Nanobody mutations at the surface of a Streptomyces helix-turn-helix protein

The nanobody covers a surface made of helices, a short strand and an adjoining loop on its target, a helix-turn-helix domain-containing protein from Streptomyces. Hydrophobic, polar and acidic side chains lie close together there. All structures and binding changes below are computed rather than measured, and reflect how a structure prediction model judges each variant's interface.

Target sequence: MAIASLSPAGPVDDLVTIDEALAFLDQSGHGVSKTTLNRWIARHHIAVTRRGRKNRVSMSDLLIAQRDEMDRMTAG

Starting nanobody: QVQLQESGGGLVQAGGSLRLSCAASGNTDSLRLMGWYRQAPGKEREFVAAILRAGITNYADSVKGRFTISRDNAKNTVYLQMNSLKPEDTAVYYCASIVNGYWGQGTQVTVSS

Structure prediction before any mutation:
């Protein structure tokens, strides 16, 4: 199983602000600029949800996008 | 405002285990990205582990497979289960709300050989 725990029922709120996403990726050693993250959001058609004063995106979608972007760079 | 209180530190022999807890209180609705950091004497503070509210986790390479971060959102508590402890794990461990800039006071973990 992946390192994230598997949750059985109900919606799981994996929506994060852009700053939270940037910080989480930076912690993993795969930090990117805000400009790059916004480019990934657009290219991969990641849904943007506004909650309160801040936009939020699915961290799971971002992690998939990051993997696909890294594969593109290594495939040359 | 948010207050973070760590507990569970102590002295343990190499190969042993400890479980750290971080209880959050106050206005906790913004606590989505939580983590543990550690600082050994004379060294810079370093990342240990992070967890999102949804349970997605991230670890420093030096602790993968030995440490497990978890959280109980109903109790506003984050945990760090530390197994197979090594002397190099000796440090003050801090709980943090990473983006919001809230930090606990730290709890000492000492691993003797």

Numbering is sequential along each chain and follows no antibody scheme. Every mutation is in the nanobody, and each round is compared with the reference, the best design so far, which at first is the starting nanobody.

Round 1 makes T57→G in CDR2, and predicted binding is weaker. The threonine only grazes target F24, and the glycine variant cannot be placed reliably on the target. Glycine may loosen the backbone, since so light a contact hardly explains the loss. T57 stays.

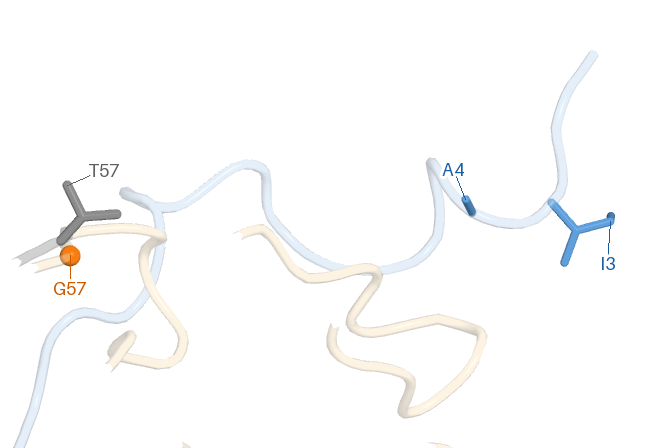
T57→G near target I3 and A4, with the old side chain in gray, the new residue in orange and the target's residues in blue. Dashes in these pictures mark polar contacts in a single prediction; some don't hold up in repeat predictions, and the text doesn't count them.

Round 2 combines L52→F and T57→S in CDR2 with V99→P in CDR3, and predicted affinity is higher. F52 keeps the leucine's contacts with target V16, F24 and M59 and also reaches E20, while nanobody R53 gains a contact with target V12. S57 still only grazes target F24, and P99 rests against target D19 and E20 as the valine does. The aromatic ring plausibly covers the hydrophobic patch more fully, but no single mutation can take the credit. All three enter the reference.

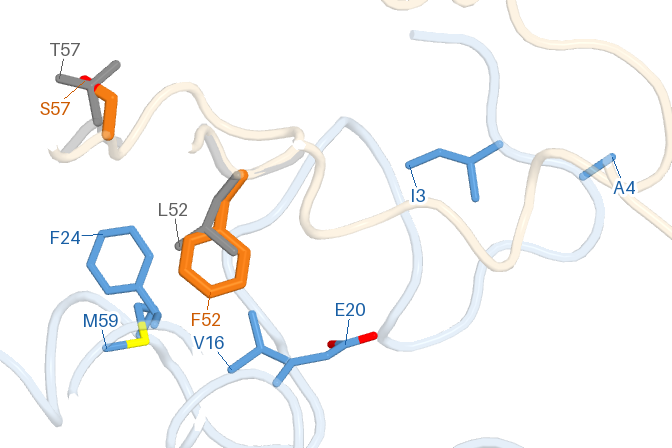
L52→F and T57→S, shown with target V16, E20, F24 and M59.

Round 3 tests S57→V, which is predicted to be very harmful. The serine makes only marginal contact with target F24, and the valine variant has no dependable binding pose, so the contacts leave the size of the drop unexplained. The reference keeps S57.

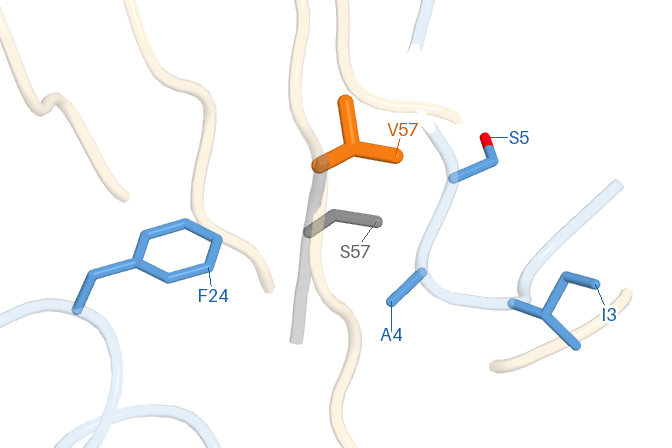
S57→V beside target I3, A4, S5 and F24.

In round 4, R53→L in CDR2 gives much lower predicted affinity. The arginine lies against V12 in the target's loop, whereas the leucine variant has no clear placement. Leucine could in principle pack against valine, so arginine's reach, or its charge near the acidic loop, may be what matters. R53 is retained.

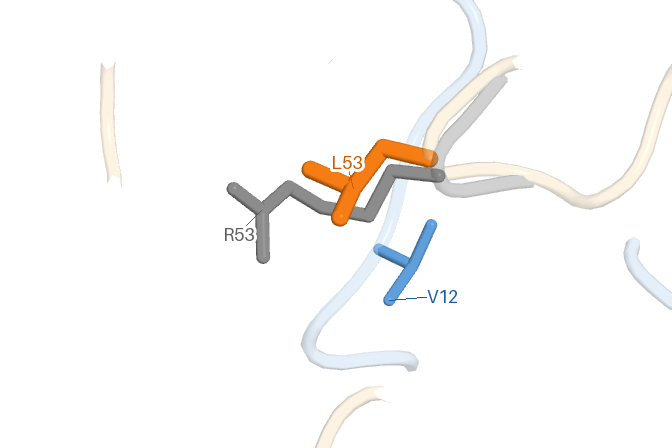
R53→L next to target V12.

Round 5 introduces I56→F in CDR2, and the variant is expected to be a much weaker binder. The isoleucine nestles against target F24, M59 and L63. With phenylalanine the modelled complex is uncertain, perhaps because a rigid ring is too bulky for this hydrophobic spot. The mutation is dropped.

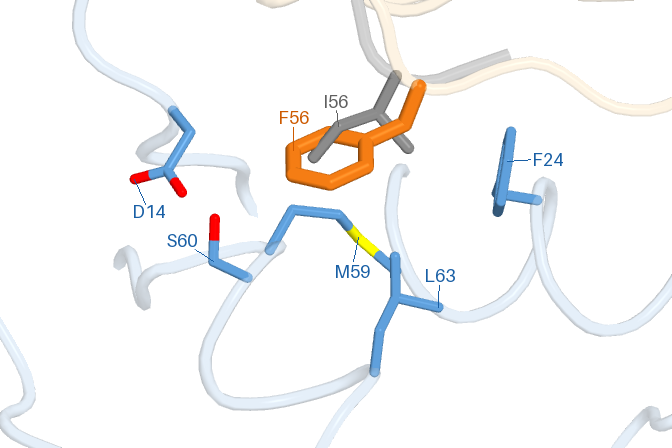
I56→F among target F24, M59 and L63.

Round 6 makes L33→K in CDR1, and predicted binding is far weaker. The leucine sits against the ring of target F24, and no reliable pose emerges with lysine. A likely reason is the cost of burying a charge against a nonpolar surface, even with acidic residues nearby. L33 stays.

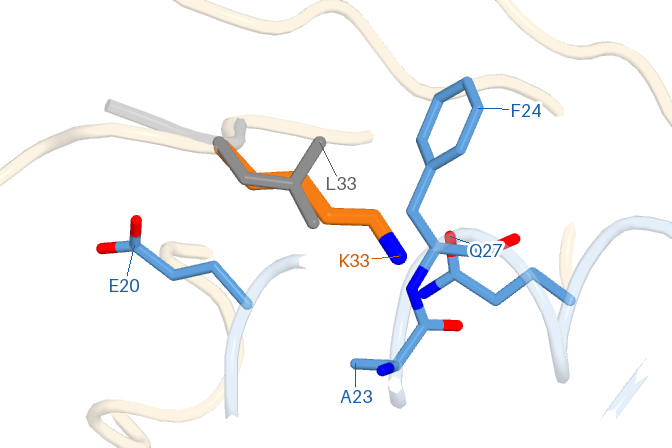
L33→K, overlaid on the reference pose, with target E20, A23, F24 and Q27.

Round 7 tests A54→S in CDR2, which is predicted to be helpful. The contact at this position moves from target D14 to D13, and nanobody R53 loses its contact with target V12. A small hydroxyl side chain may suit the acidic loop better than a methyl group, although no hydrogen bond to it is seen. S54 joins the reference.

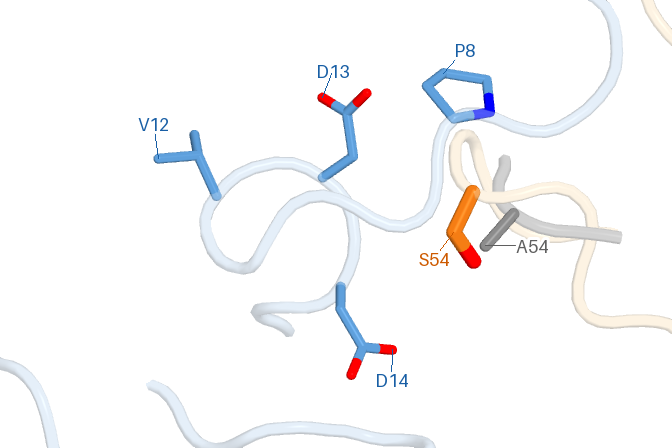
A54→S alongside target P8, V12, D13 and D14.

Round 8 brings together F52→W, I56→V and S57→Y, and predicted affinity is much lower. In the reference, F52 and I56 both press against target F24 and M59, with S57 at the margin. The variant cannot be positioned with confidence. Enlarging two side chains while shortening another may spoil the fit of CDR2, but their effects cannot be separated. None is kept.

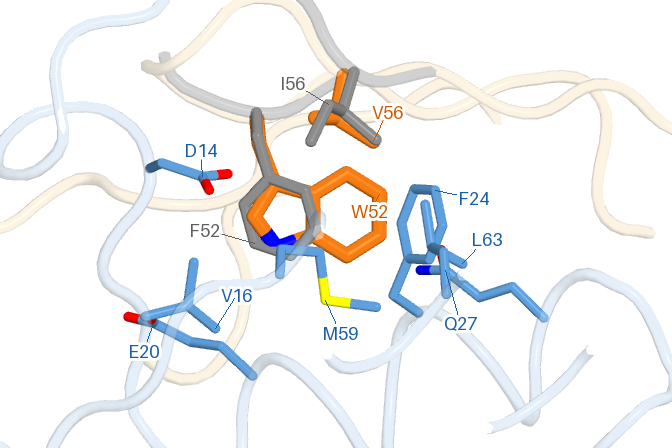
F52→W and I56→V, overlaid on the reference pose, with target V16, E20, F24, M59 and L63.

In round 9, I98→L in CDR3 yields weaker predicted binding. The isoleucine lightly brushes target A23 and Q27, while the leucine brushes only Q27. Moving the side chain's branch point appears to thin an already sparse contact with the helix. The reference is unchanged.

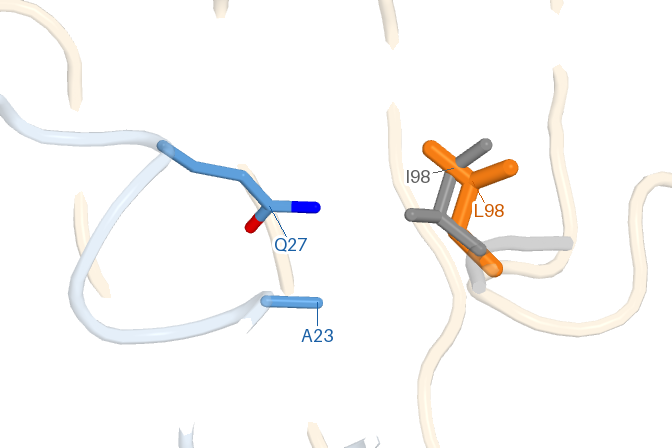
I98→L facing target A23 and Q27.

Round 10 introduces S30→D in CDR1, and the variant is expected to be a stronger binder. Both serine and aspartate only skim target E20. The contacts do not explain the gain, and simple charge pairing would argue against an aspartate near a glutamate. D30 is carried forward.

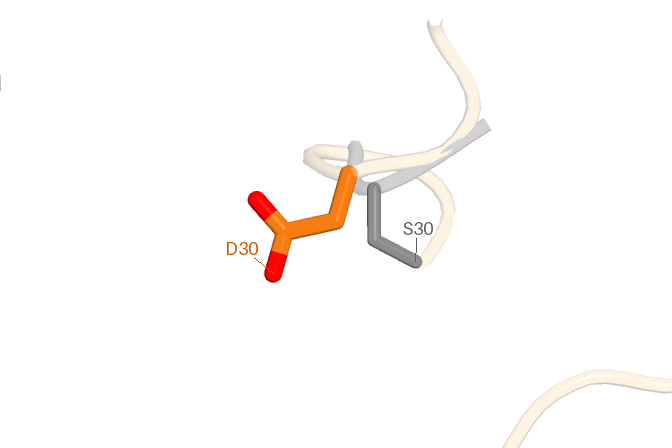
S30→D, with no target residue close enough to be drawn.

Round 11 tests N58→V in CDR2, which is predicted to be strongly harmful. The asparagine packs against target F24 and forms a hydrogen bond to its backbone, while the valine variant lacks a trustworthy pose. Valine's side chain cannot make that bond and branches closer to the main chain, and either difference could contribute. N58 remains.

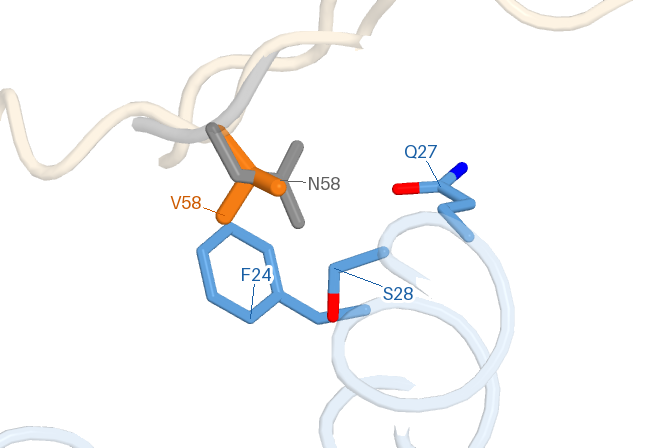
N58→V, overlaid on the reference pose, with target F24, Q27 and S28.

Round 12 pairs R32→N in CDR1 with I98→W in CDR3, and predicted binding is stronger. The arginine forms a salt bridge with target E20 but also lies near the like charge of target R56. The neutral asparagine still packs against E20 and holds it through a hydrogen bond. W98 settles onto target A23 and Q27, which the isoleucine only brushes. Elsewhere, nanobody S54 moves from target D13 to D14, nanobody R53 loses a contact with D13, and framework Y37 loses its hydrogen bond to target Q27. Less charge repulsion and fuller packing are both plausible causes, and this round does not distinguish them. Both mutations enter the reference.

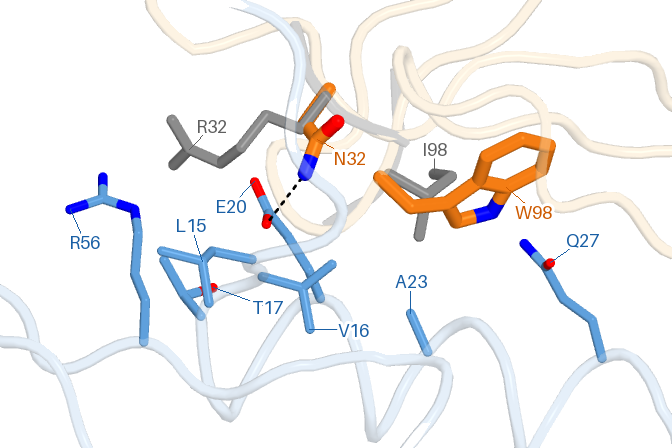
R32→N and I98→W, shown with target E20, A23, Q27 and R56.

Round 13 makes F52→V, and predicted affinity is far lower. The phenylalanine spans target V16, E20, F24 and M59, whereas the valine scarcely reaches V16 and F24, and the nanobody shifts on the target. Hydrophobic character alone seems insufficient without the size to span the patch. F52 stays.

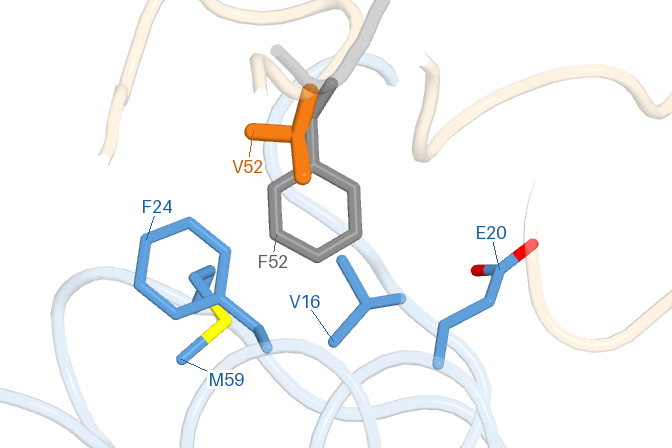
F52→V opposite target V16, E20, F24 and M59.

In round 14, S54→P is predicted to be very harmful. The serine rests against target D14, and the proline variant has no convincing placement. Proline removes the hydroxyl and the backbone NH and restricts backbone angles, so it may distort this part of CDR2. The reference keeps S54.

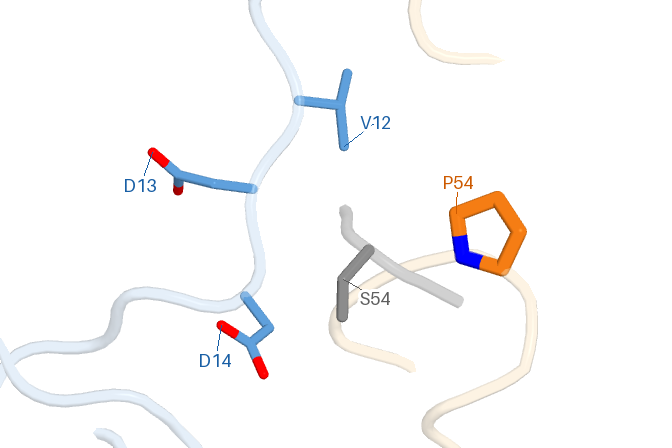
S54→P, overlaid on the reference pose, with target V12, D13 and D14.

Round 15 combines S57→T, W98→I and P99→L, and the variant is expected to be a much weaker binder. T57 grazes target F24 as the serine does. I98 keeps the contact with target Q27 but loses A23, which L99 picks up in addition to target D19 and E20. Hydrogen bonds also form from nanobody Y37 to target Q27 and from nanobody N58 to target S28, so the contacts give no clear account of the drop. Losing the broad tryptophan ring or the rigidity of proline may outweigh these additions, but neither change is isolated. All three mutations are discarded.

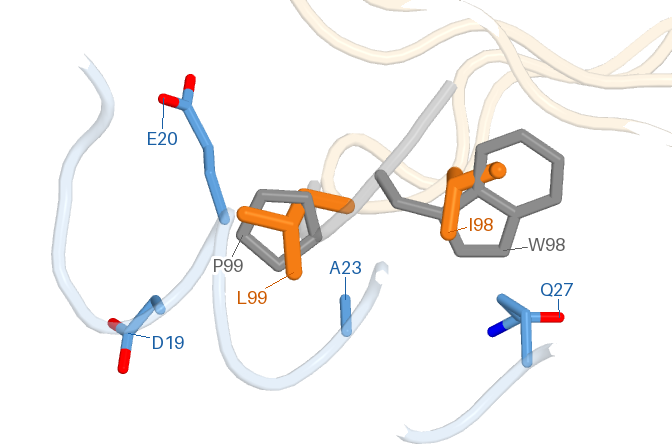
P99→L and W98→I along target D19, E20, A23 and Q27.

Round 16 tests F52→A, and predicted binding is much weaker. A methyl group cannot be expected to replace the ring's packing against target V16, E20, F24 and M59, and no reliable complex is obtained. Together with the valine result, this suggests that the position needs bulk. F52 is again retained.

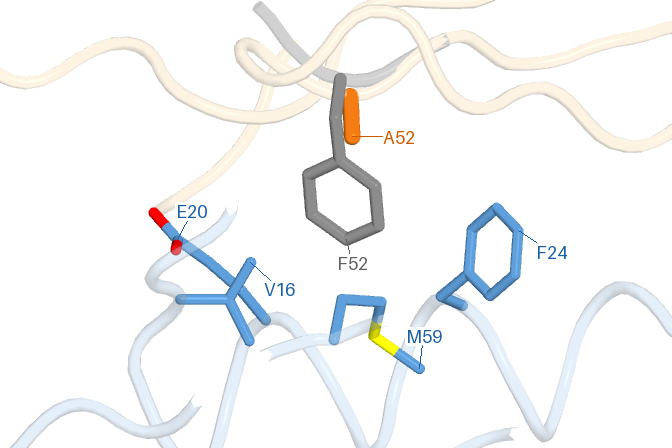
F52→A, overlaid on the reference pose, with target V16, E20, F24 and M59.

Round 17 introduces N32→I, giving far lower predicted affinity. The asparagine packs against target E20 and hydrogen-bonds to it, while the pose of the isoleucine variant is uncertain. A nonpolar side chain here probably leaves the carboxylate without its polar partner. N32 stays.

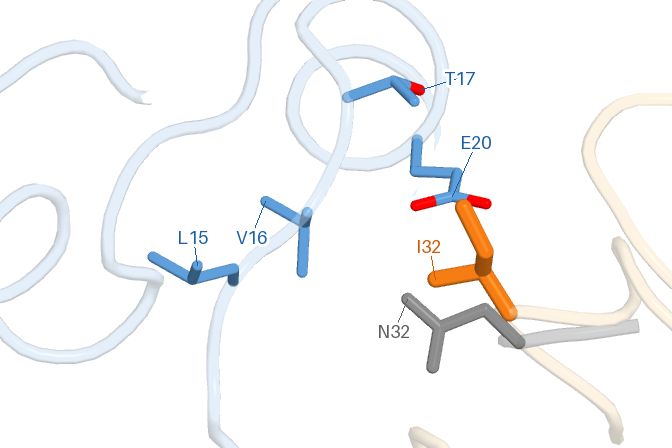
N32→I, overlaid on the reference pose, with target L15, V16, T17 and E20.

The best design overall is the reference from round 12, which carries S30→D, R32→N, L52→F, A54→S, T57→S, I98→W and V99→P. Its interface is modelled with confidence, and it is expected to be a much stronger binder than the starting nanobody.

Final nanobody: QVQLQESGGGLVQAGGSLRLSCAASGNTDDLNLMGWYRQAPGKEREFVAAIFRSGISNYADSVKGRFTISRDNAKNTVYLQMNSLKPEDTAVYYCASWPNGYWGQGTQVTVSS

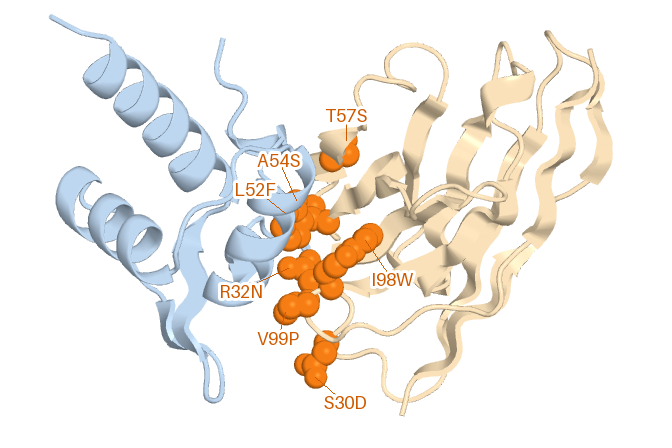
The whole final complex, with the target in pale blue, the nanobody in pale orange and the side chains that differ from the start as orange spheres.

Against this target, the predictions favor a closely fitted hydrophobic core around target F24 and M59, supplied by nanobody L33, F52 and I56, with N58 alongside. Where the surface is acidic, they favor compact polar side chains: asparagine at nanobody position 32 to hydrogen-bond with target E20, and serine at 54 beside target D13 and D14. Along the helix, the favored design lays W98 over target A23 and Q27, framework F47 against Q27, and P99 against target D19 and E20, although W98 and P99 are tested only together with other mutations. Nanobody D30, R53 and S57 are also preferred over the single substitutions compared with them, for reasons the contacts do not settle.

The predictions disfavor shrinking nanobody position 52, placing phenylalanine at 56 or lysine at 33, and introducing proline at 54 or glycine at 57. They also argue against replacing the polar or charged side chains at 32, 53, 57 and 58 with branched hydrophobic ones.